# Minibinder swaps against the putative nickel-responsive regulator

Target, the putative nickel-responsive regulator: MNEITRFGVSLPTDLLESFDTQIDKMGYGNRSKAIADLIRNSMIDDAWDTGQGEVVGIVTMVYDHHTSDTVNKLLTLQHDSHVTIYSTMHIHLDHDNCLEILAIRGSPAEVRKFSDATKSVRGVKHSGLVVTSKEL

Starting binder: DDDDDDKIYVNLTARLPKNDEEERKLMIDILKLILKVVKKFLDDEEAEVIEKAIEELKESIKRPEPGRFRKYFESDDGRVKVEIELFVN

Backbone model:
């Protein structure tokens, strides 16, 4: 059970209407959940300050699956990492592009290290990290 | 241009806790959100197959039996295939 803190903000109406439209297209059920995700994403761009507890990270990557060296390096990173991989989603986008999405758990430092290592693998065209926290 | 070389395969594997309903729900909600984002990059026919997968994930929250669950979805022409494998333990 997570505790909930209430607060209020004042925003330009057109900005908030655009935000509501966008998060509805993204499948959010409410504004609070979407805002929590934005806050978490902003904190990934800045270093997390505590490193305490565990977070769930969503690591995305796009790569060419015809490059076996890339696939082998990614598997090695997953095997050698201290994160727990909860879920994998592999999507064959087209002939030259695979999208892979990993849901992982670990400390903020471990999750960031895994994401950074994935980004550095030759053959990874794009990568991203979204962090969620049970503490938030 | 619409041949078999452009088939889309979605393979989702997840390990879900049996005894922590709130964590299981959070994990599944995250997966549904990811699928909705993926859906934005697909045409309407492909997106319908993803919507079926999202509905299956919604139902899995209600079935906390230990074990492996596998579900498979495919468009009529076979261009979009979705496999979901859940391990509840």
């Amino acid at each position: 059970m997570n505790e909930i803190t209430r607060f209020g903000v004042s925003l330009p109406t057109d900005l908030l209407e655009s935000f509501d439209t966008q998060i509805d297209k993204m499948g959010y059920g409410n504004r609070s959940k979407a805002i929590a995700d934005l806050i978490r994403n902003s904190m990934i761009d800045d270093a997390w300050d505590t490193g305490q507890g565990e977070v769930v990270g969503i690591v995305t990557m796009v790569y060419d699956h015809h490059t076996s060296d890339t696939v082998n390096k990614l598997l090695t990173l997953q095997h050698d990492s201290h994160v727990t991989i909860y879920s994998t989603m592999h999507i064959h986008l087209d002939h030259d592009n695979c999208l892979e999405i990993l849901a992982i758990r670990g400390s903020p430092a471990e999750v960031r290290k895994f994401s950074d290592a994935t980004k550095s693998v030759r053959g990874v065209k794009h990568s991203g990290l979204v962090v969620t926290s049970k503490e938030l | 241009d619409d041949d078999d070389d452009d088939k889309i395969y979605v393979n989702l594997t997840a390990r879900l806790p049996k005894n922590d309903e709130e964590e299981r729900k959070l994990m599944i909600d995250i997966l549904k959100l990811i699928l909705k984002v993926v859906k934005k990059f697909l045409d309407d026919e492909e997106a319908e197959v993803i919507e079926k997968a999202i509905e299956e994930l919604k139902e899995s929250i209600k079935r906390p039996e230990p074990g492996r669950f596998r579900k498979y979805f495919e468009s009529d022409d076979g261009r979009v295939k979705v496999e979901i494998e859940l391990f509840v333990n």

All structures and outcomes here are computed predictions, and none has been tested by experiment.

1. The starting binder is the first template, the design on which swaps are made. K36S replaces a lysine in its first helix that has no lasting contact with the target. The swap is predicted to be neutral and is not kept. Serine finds no partner either.

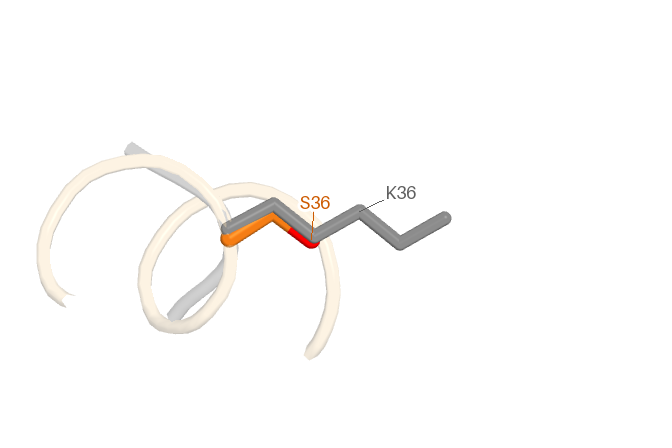
K36S, with the old binder overlaid on the new pose, the old side chain gray and the new one orange; target residues, blue elsewhere, are too distant to be drawn. Only one of the repeated predictions is pictured each time, with dashes for its possible hydrogen bonds; only those that persist from model to model count as bonds in the text.

2. K36E reverses the charge of the same unengaged lysine. Predicted binding is essentially unchanged, and the template stays. Glutamate also remains free of the target, so charge here seems to matter little.

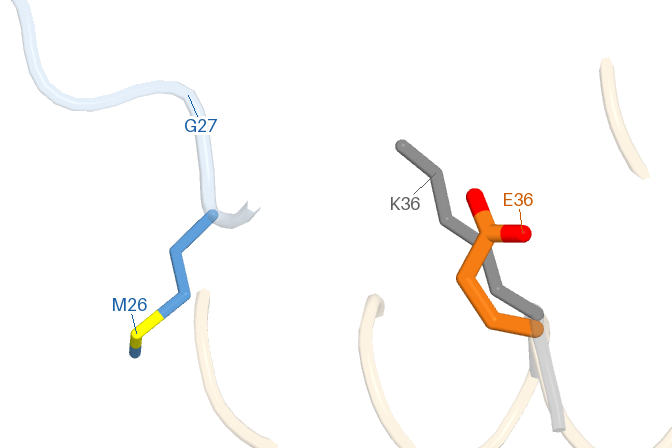
K36E with target M26 and G27.

3. Y9Q alters the binder's first strand, where the tyrosine rests against target H92 and shares a backbone hydrogen bond with it. Predicted affinity holds about level, and Y9 is retained. The glutamine cannot be placed reliably, so its contacts are unknown.

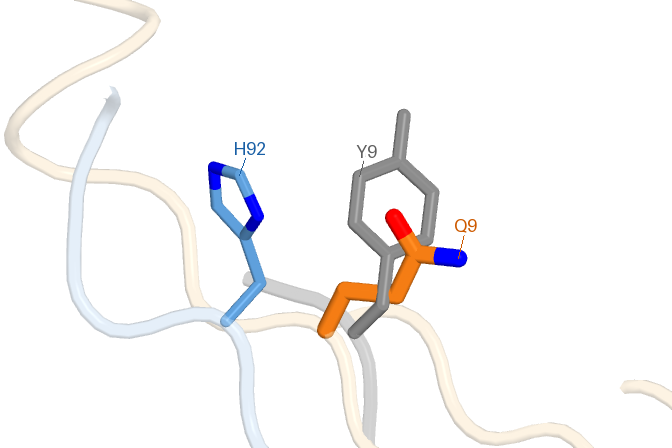
Y9Q beside target H92.

4. D3L removes a charge from the binder's acidic N-terminal loop, at a position with no stable target contact. Predicted affinity rises sharply, and this mutant becomes the template. Leucine has no stable contact either, but the pose shifts: binder P17, I30 and V37 now meet target Y86, A103 and T60 respectively, while binder L35 leaves target M89. The new seating may account for the gain, though the contacts do not show how the leucine brings it about.

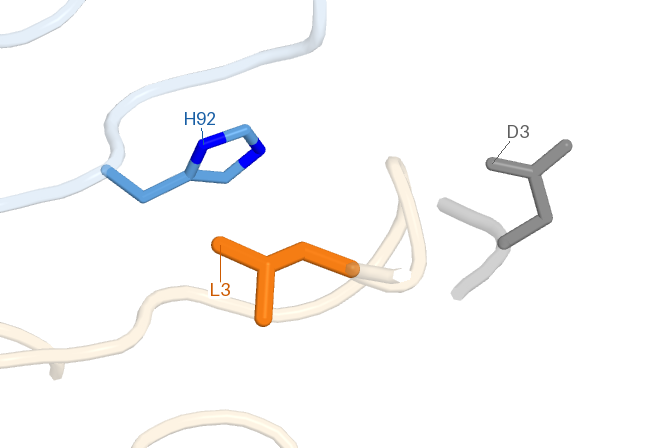
D3L and target H92, with the old binder overlaid on the new pose.

5. A14Y, P17I, E23W and D29L come together. In the template, A14 grazes target Y86 and S87, P17 lies against target Y86, and D29 against target L136. E23, in the first helix, forms a salt bridge with target R105 and both packs against and hydrogen bonds to target Y86. Predicted binding is reduced, and the mutant is dropped. Y14 reaches target S87, I17 keeps the proline's contact, and L29 only brushes target T132. W23 covers target Y86, R105 and K134, but that packing may not repay the glutamate's lost polar bonds.

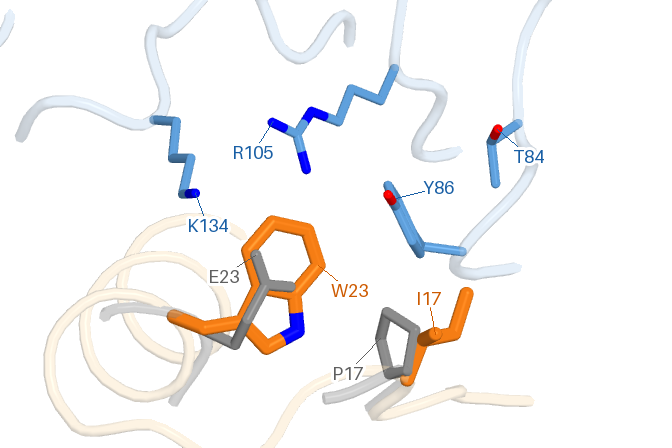
E23W and P17I with target T84, Y86, R105 and K134, the old binder overlaid on the new pose.

6. A14R alone replaces the strand alanine that lightly touches target Y86 and S87. It is predicted to be strongly deleterious. Arginine packs against target S87, but binder T13 loses its backbone hydrogen bond to that serine, and binder P17 parts from target Y86. A long, charged side chain probably fits poorly where the two strands meet.

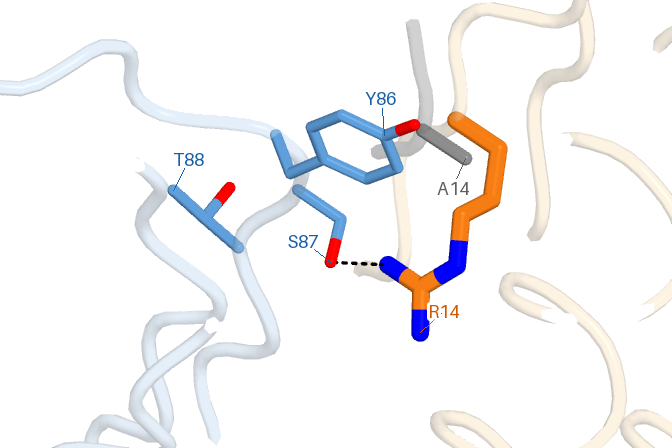
A14R with target Y86, S87 and T88.

7. This mutant combines I8Q, A14S, R15F and I34W. Beforehand, I8 skims target I91, H92 and L93, A14 skims target Y86 and S87, R15 pairs its backbone with target Y86, and I34 sits on target M89 and I101. Predicted affinity falls steeply. Q8 and S14 add hydrogen bonds to target H92 and S87, and F15 preserves the pairing. W34 spreads across target I58, S87, T88, M89 and I101, while binder I30 and V37 lose target A103 and T60. The large ring may wedge the helix away, although its effect is not isolated.

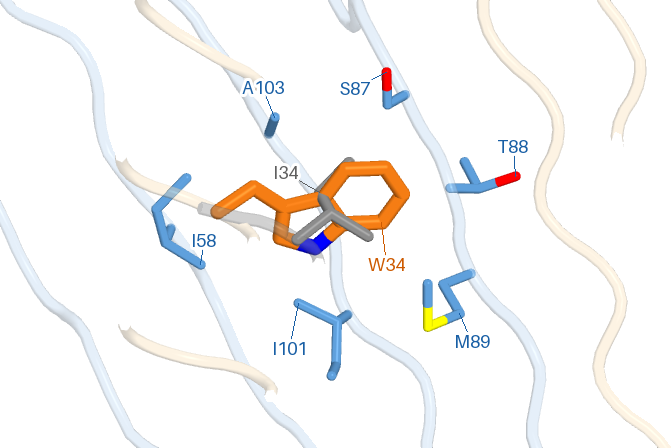
I34W among target I58, S87, T88, M89, I101 and A103.

8. D1E, L3F, I8N and E23K change two loop residues without steady contacts, the loosely touching I8, and the glutamate bonded to target Y86 and R105. Predicted binding is greatly reduced. E1 and F3 stay free, N8 remains marginal, and K23 holds on to nothing. A plausible cause is the exchange of a salt bridge for a positive charge near target R105.

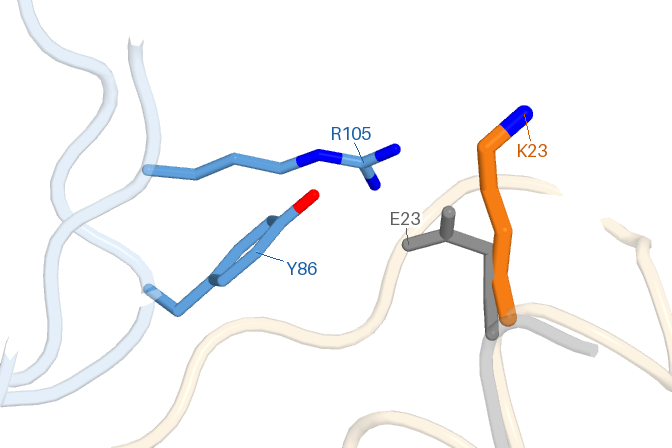
E23K with target Y86 and R105.

9. E22L puts leucine in place of a helix glutamate that has no regular target partner. The swap is predicted to be highly deleterious. No dependable pose emerges for the mutant, so the contacts cannot explain the loss.

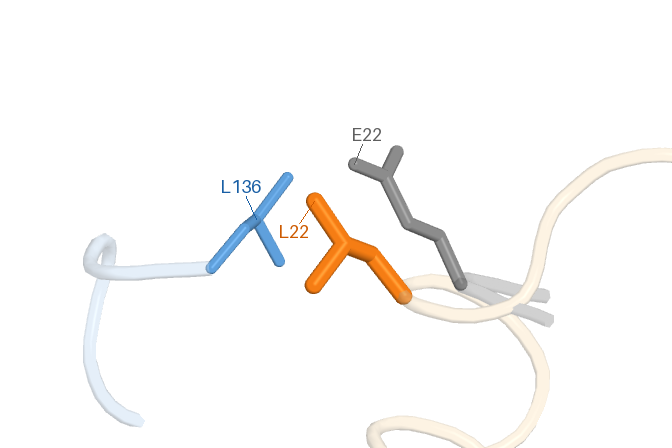
E22L with target L136.

10. L3Y, Y9L, L12H and E23M are made at once. Template L3 is free of the target, whereas Y9 engages target H92, L12 leans on target M89, and E23 bonds to target Y86 and R105. Predicted affinity drops far below the template's. The mutant's placement is uncertain. A polar histidine facing methionine and the removal of the salt bridge are both possible contributors.

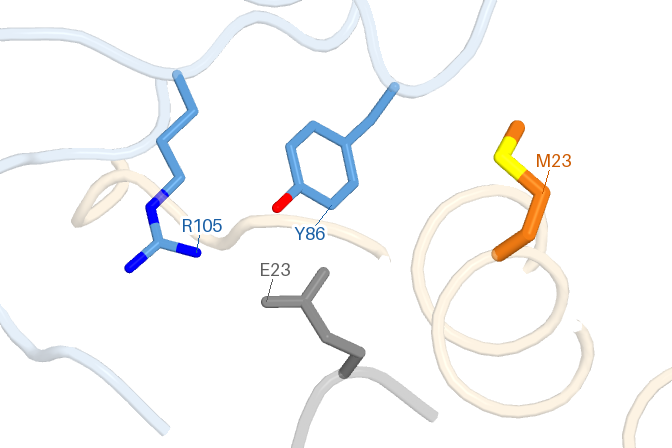
E23M with target Y86 and R105, the mutant overlaid on the template's pose.

11. N11T, L12F, T13I and A14V rewrite the middle of the first strand. N11 and T13 pair through their backbones with target H90 and T88, and the T13 backbone also bonds to target S87. L12 rests on target M89, and A14 grazes target Y86 and S87. Predicted binding is improved, and all four swaps join D3L in the template. T11 and I13 maintain the backbone pairing, F12 extends over target S87, T88 and M89, and V14 packs against target S87. The hydrogen bond to that serine goes, as does the contact of binder I30 with target A103. Fuller nonpolar packing may help, as may the preference of beta-branched threonine, isoleucine and valine for strands, but no single swap can be credited.

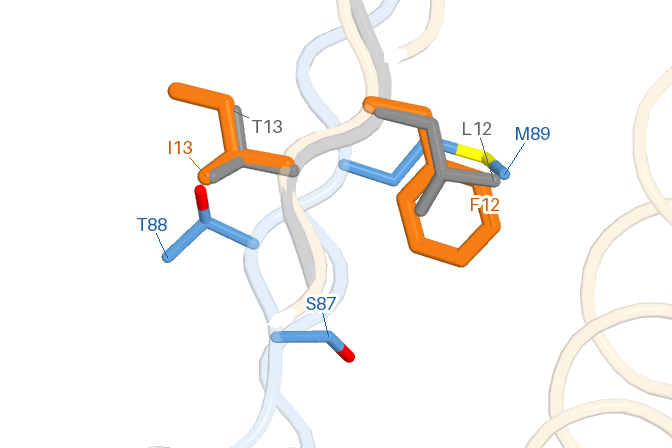
L12F and T13I with target S87, T88 and M89.

12. The new template receives D4Y, K7N, Y9Q and M27W. Its D4 has no settled contact, K7 brushes target H92, Y9 pairs with and packs against that histidine, and M27 lies on target Y86. Predicted affinity falls, so the swaps are discarded. Y4 and N7 behave like their predecessors, while Q9 retains only the backbone bond. W27 touches target Y86 and S87, as binder F12 loses target S87 and binder E23 its hydrogen bond to target Y86. Since Y9Q alone is neutral on the starting binder, crowding by tryptophan is a reasonable suspect.

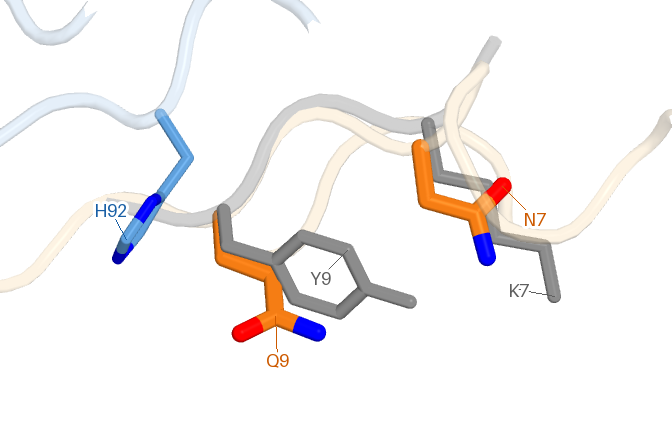
Y9Q and K7N beside target H92.

13. Next come L3K, E22R, E23R and L42Y. Of the old residues, L3 and E22 lack steady contacts, E23 bonds to target Y86 and R105, and L42 just reaches target I91 and L93. The set is predicted to be severely deleterious. It yields no trustworthy pose, so repulsion between the new arginines and target R105 is only a conjecture.

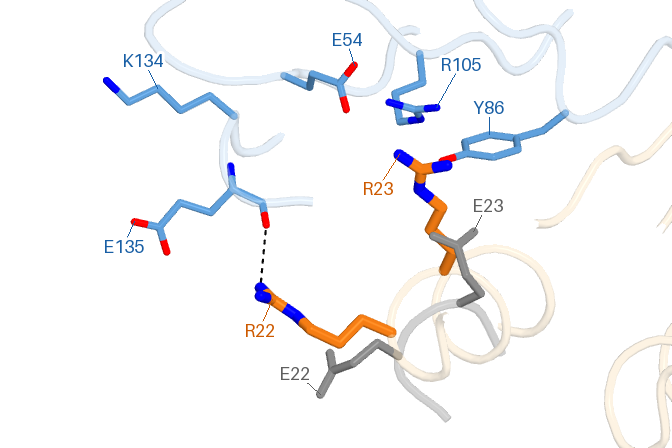
E23R and E22R with target E54, Y86, R105, K134 and E135.

14. Y9G, F12K, P17M and I50Q replace the tyrosine on target H92, the phenylalanine over target S87 to M89, the proline on target Y86, and a second-helix isoleucine that skims target M89 and I91. There is a large fall in predicted affinity. G9 loses both the backbone bond and the packing, K12 and Q50 make only glancing contact, and M17 has no steady partner. Flexible glycine and a charge in place of the F12 ring probably loosen the paired strand.

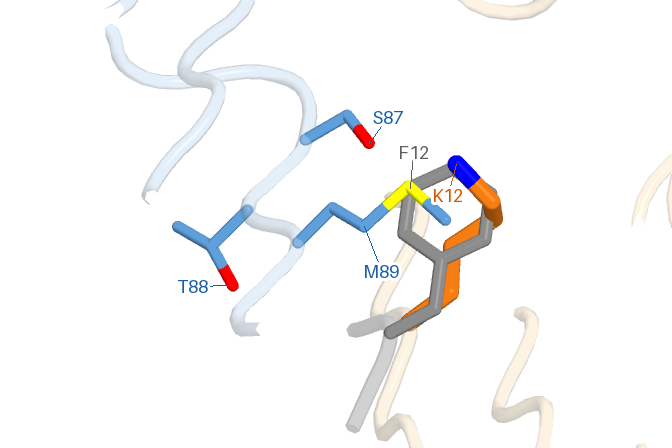
F12K with target S87, T88 and M89.

15. D5K, Y9M, F12M and I34K are combined. In the template, D5 grazes target H92, Y9 engages it fully, F12 spans target S87 to M89, and I34 contacts target M89 and I101. Predicted binding is much reduced. K5 loses touch, M9 keeps the tyrosine's interactions, and M12 packs against target M89 alone, which binder V10 no longer does. K34 keeps the isoleucine's partners and hydrogen bonds to target S87, but burying its charge among nonpolar residues likely costs more than that bond returns.

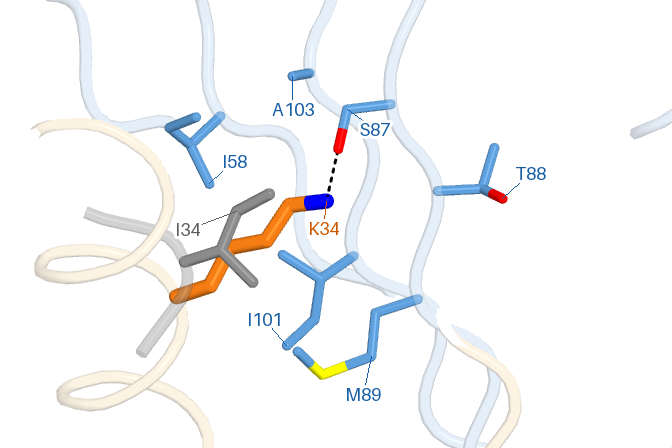
I34K among target I58, S87, T88, M89, I101 and A103.

16. L42P changes the loop leucine just after the first helix, which lightly touches target I91 and L93. Predicted affinity falls a long way. Proline makes no lasting contact, and binder I34 and V37 lose target M89 and I101 respectively. Its restricted backbone and missing amide hydrogen may distort the end of the helix, disturbing packing farther along.

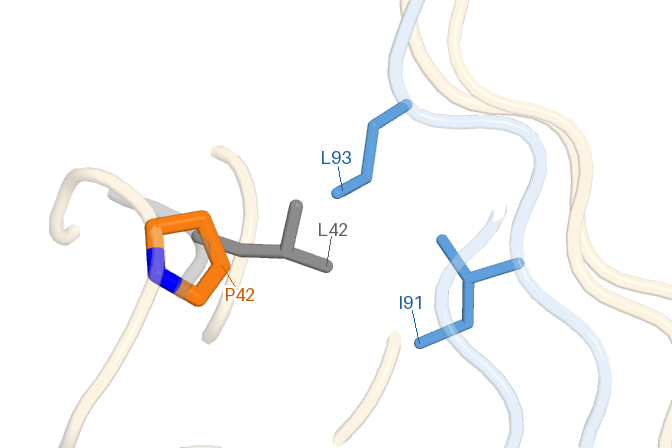
L42P with target I91 and L93.

17. P17M, now on its own, replaces the loop proline resting on target Y86. The predicted effect is neutral, and the template keeps P17. Methionine contacts the same tyrosine, and binder E23 gains packing there while binder F12 loses target S87. This tolerance suggests that the loss in mutant 14 comes mainly from its other swaps.

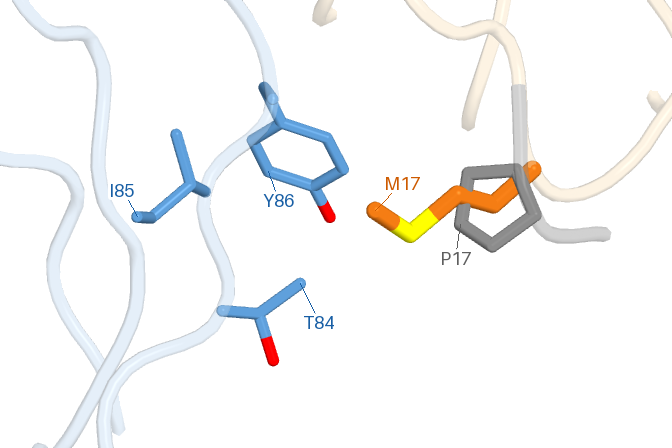
P17M with target T84, I85 and Y86.

18. D4E, I8L, L26E and V38Y are applied together. Template D4 is unengaged and I8 skims target I91 to L93. On the helix, L26 nestles against target V56, Y86 and K134, and V38 against target M89. The mutant is predicted to be strongly deleterious. L8 packs against target M89 and I91, E26 forms a salt bridge with target R105, and Y38 bonds to target S87 while touching target M89 and I101. E4 stays free. However, the L26 packing disappears, binder E23 loses its hydrogen bond to target Y86, and binder I34 leaves target I101. The new contacts may displace more useful ones.

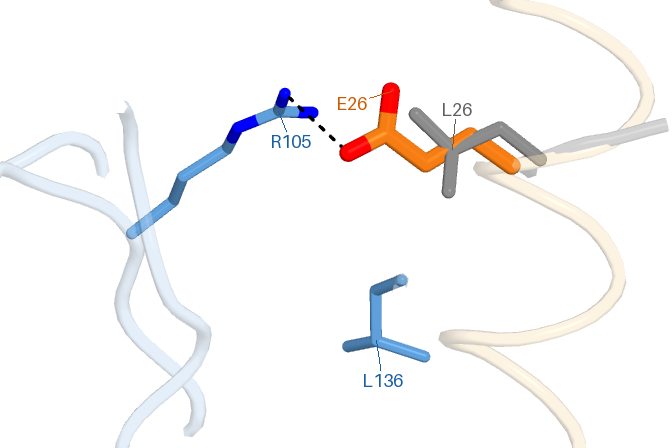
L26E with target R105 and L136, the old binder overlaid on the new pose.

The best design overall is mutant 11, which carries D3L, N11T, L12F, T13I and A14V. Its predicted binding is greatly improved over the starting binder, and its interface is modelled with confidence.

Final binder: DDLDDDKIYVTFIVRLPKNDEEERKLMIDILKLILKVVKKFLDDEEAEVIEKAIEELKESIKRPEPGRFRKYFESDDGRVKVEIELFVN

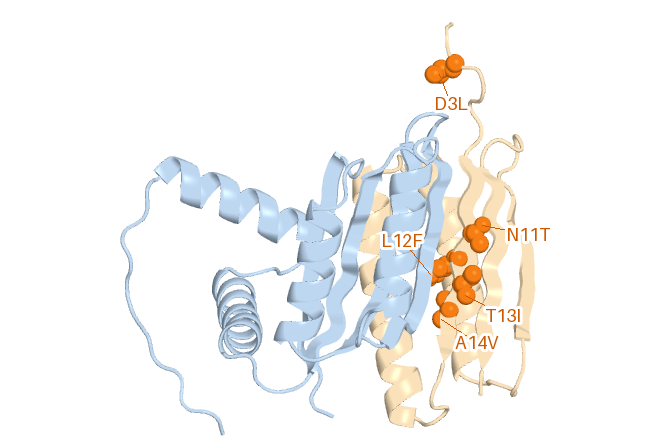
The final complex, with the target pale blue, the binder pale orange and the side chains that differ from the start as orange spheres.

The predictions favor a binder strand that pairs with the target's strand, joining the backbones of binder positions 9, 11, 13 and 15 to target H92, H90, T88 and Y86. Along it, binder Y9 lies on target H92 and binder V10 on target M89 and I91. Beta-branched residues at binder positions 11, 13 and 14 and phenylalanine at 12 are favored as a group.

They also favor a helix with a nonpolar face laid across the target's sheet. Binder L26, M27 and I30 gather around target Y86, where binder position 17 accepts proline or methionine. Binder L33, I34, V37 and V38 cover target I58, M89 and I101, and binder F41 meets target T60, L99 and H126. Glutamate at binder position 23 supplies the polar link to target Y86 and R105. Every mutant replacing it has lower predicted affinity, although each carries other swaps too.

In the binder, the single swaps argue against arginine at 14, leucine at 22 and proline at 42. The combined swaps argue, less firmly, against glycine at 9, polar or charged residues at 12, charge at 26 or 34, and large aromatics at 27, 34 or 38. Extra contacts alone do not ensure better predicted binding, and residues without steady contacts can still matter: the predictions strongly prefer leucine to aspartate at binder position 3.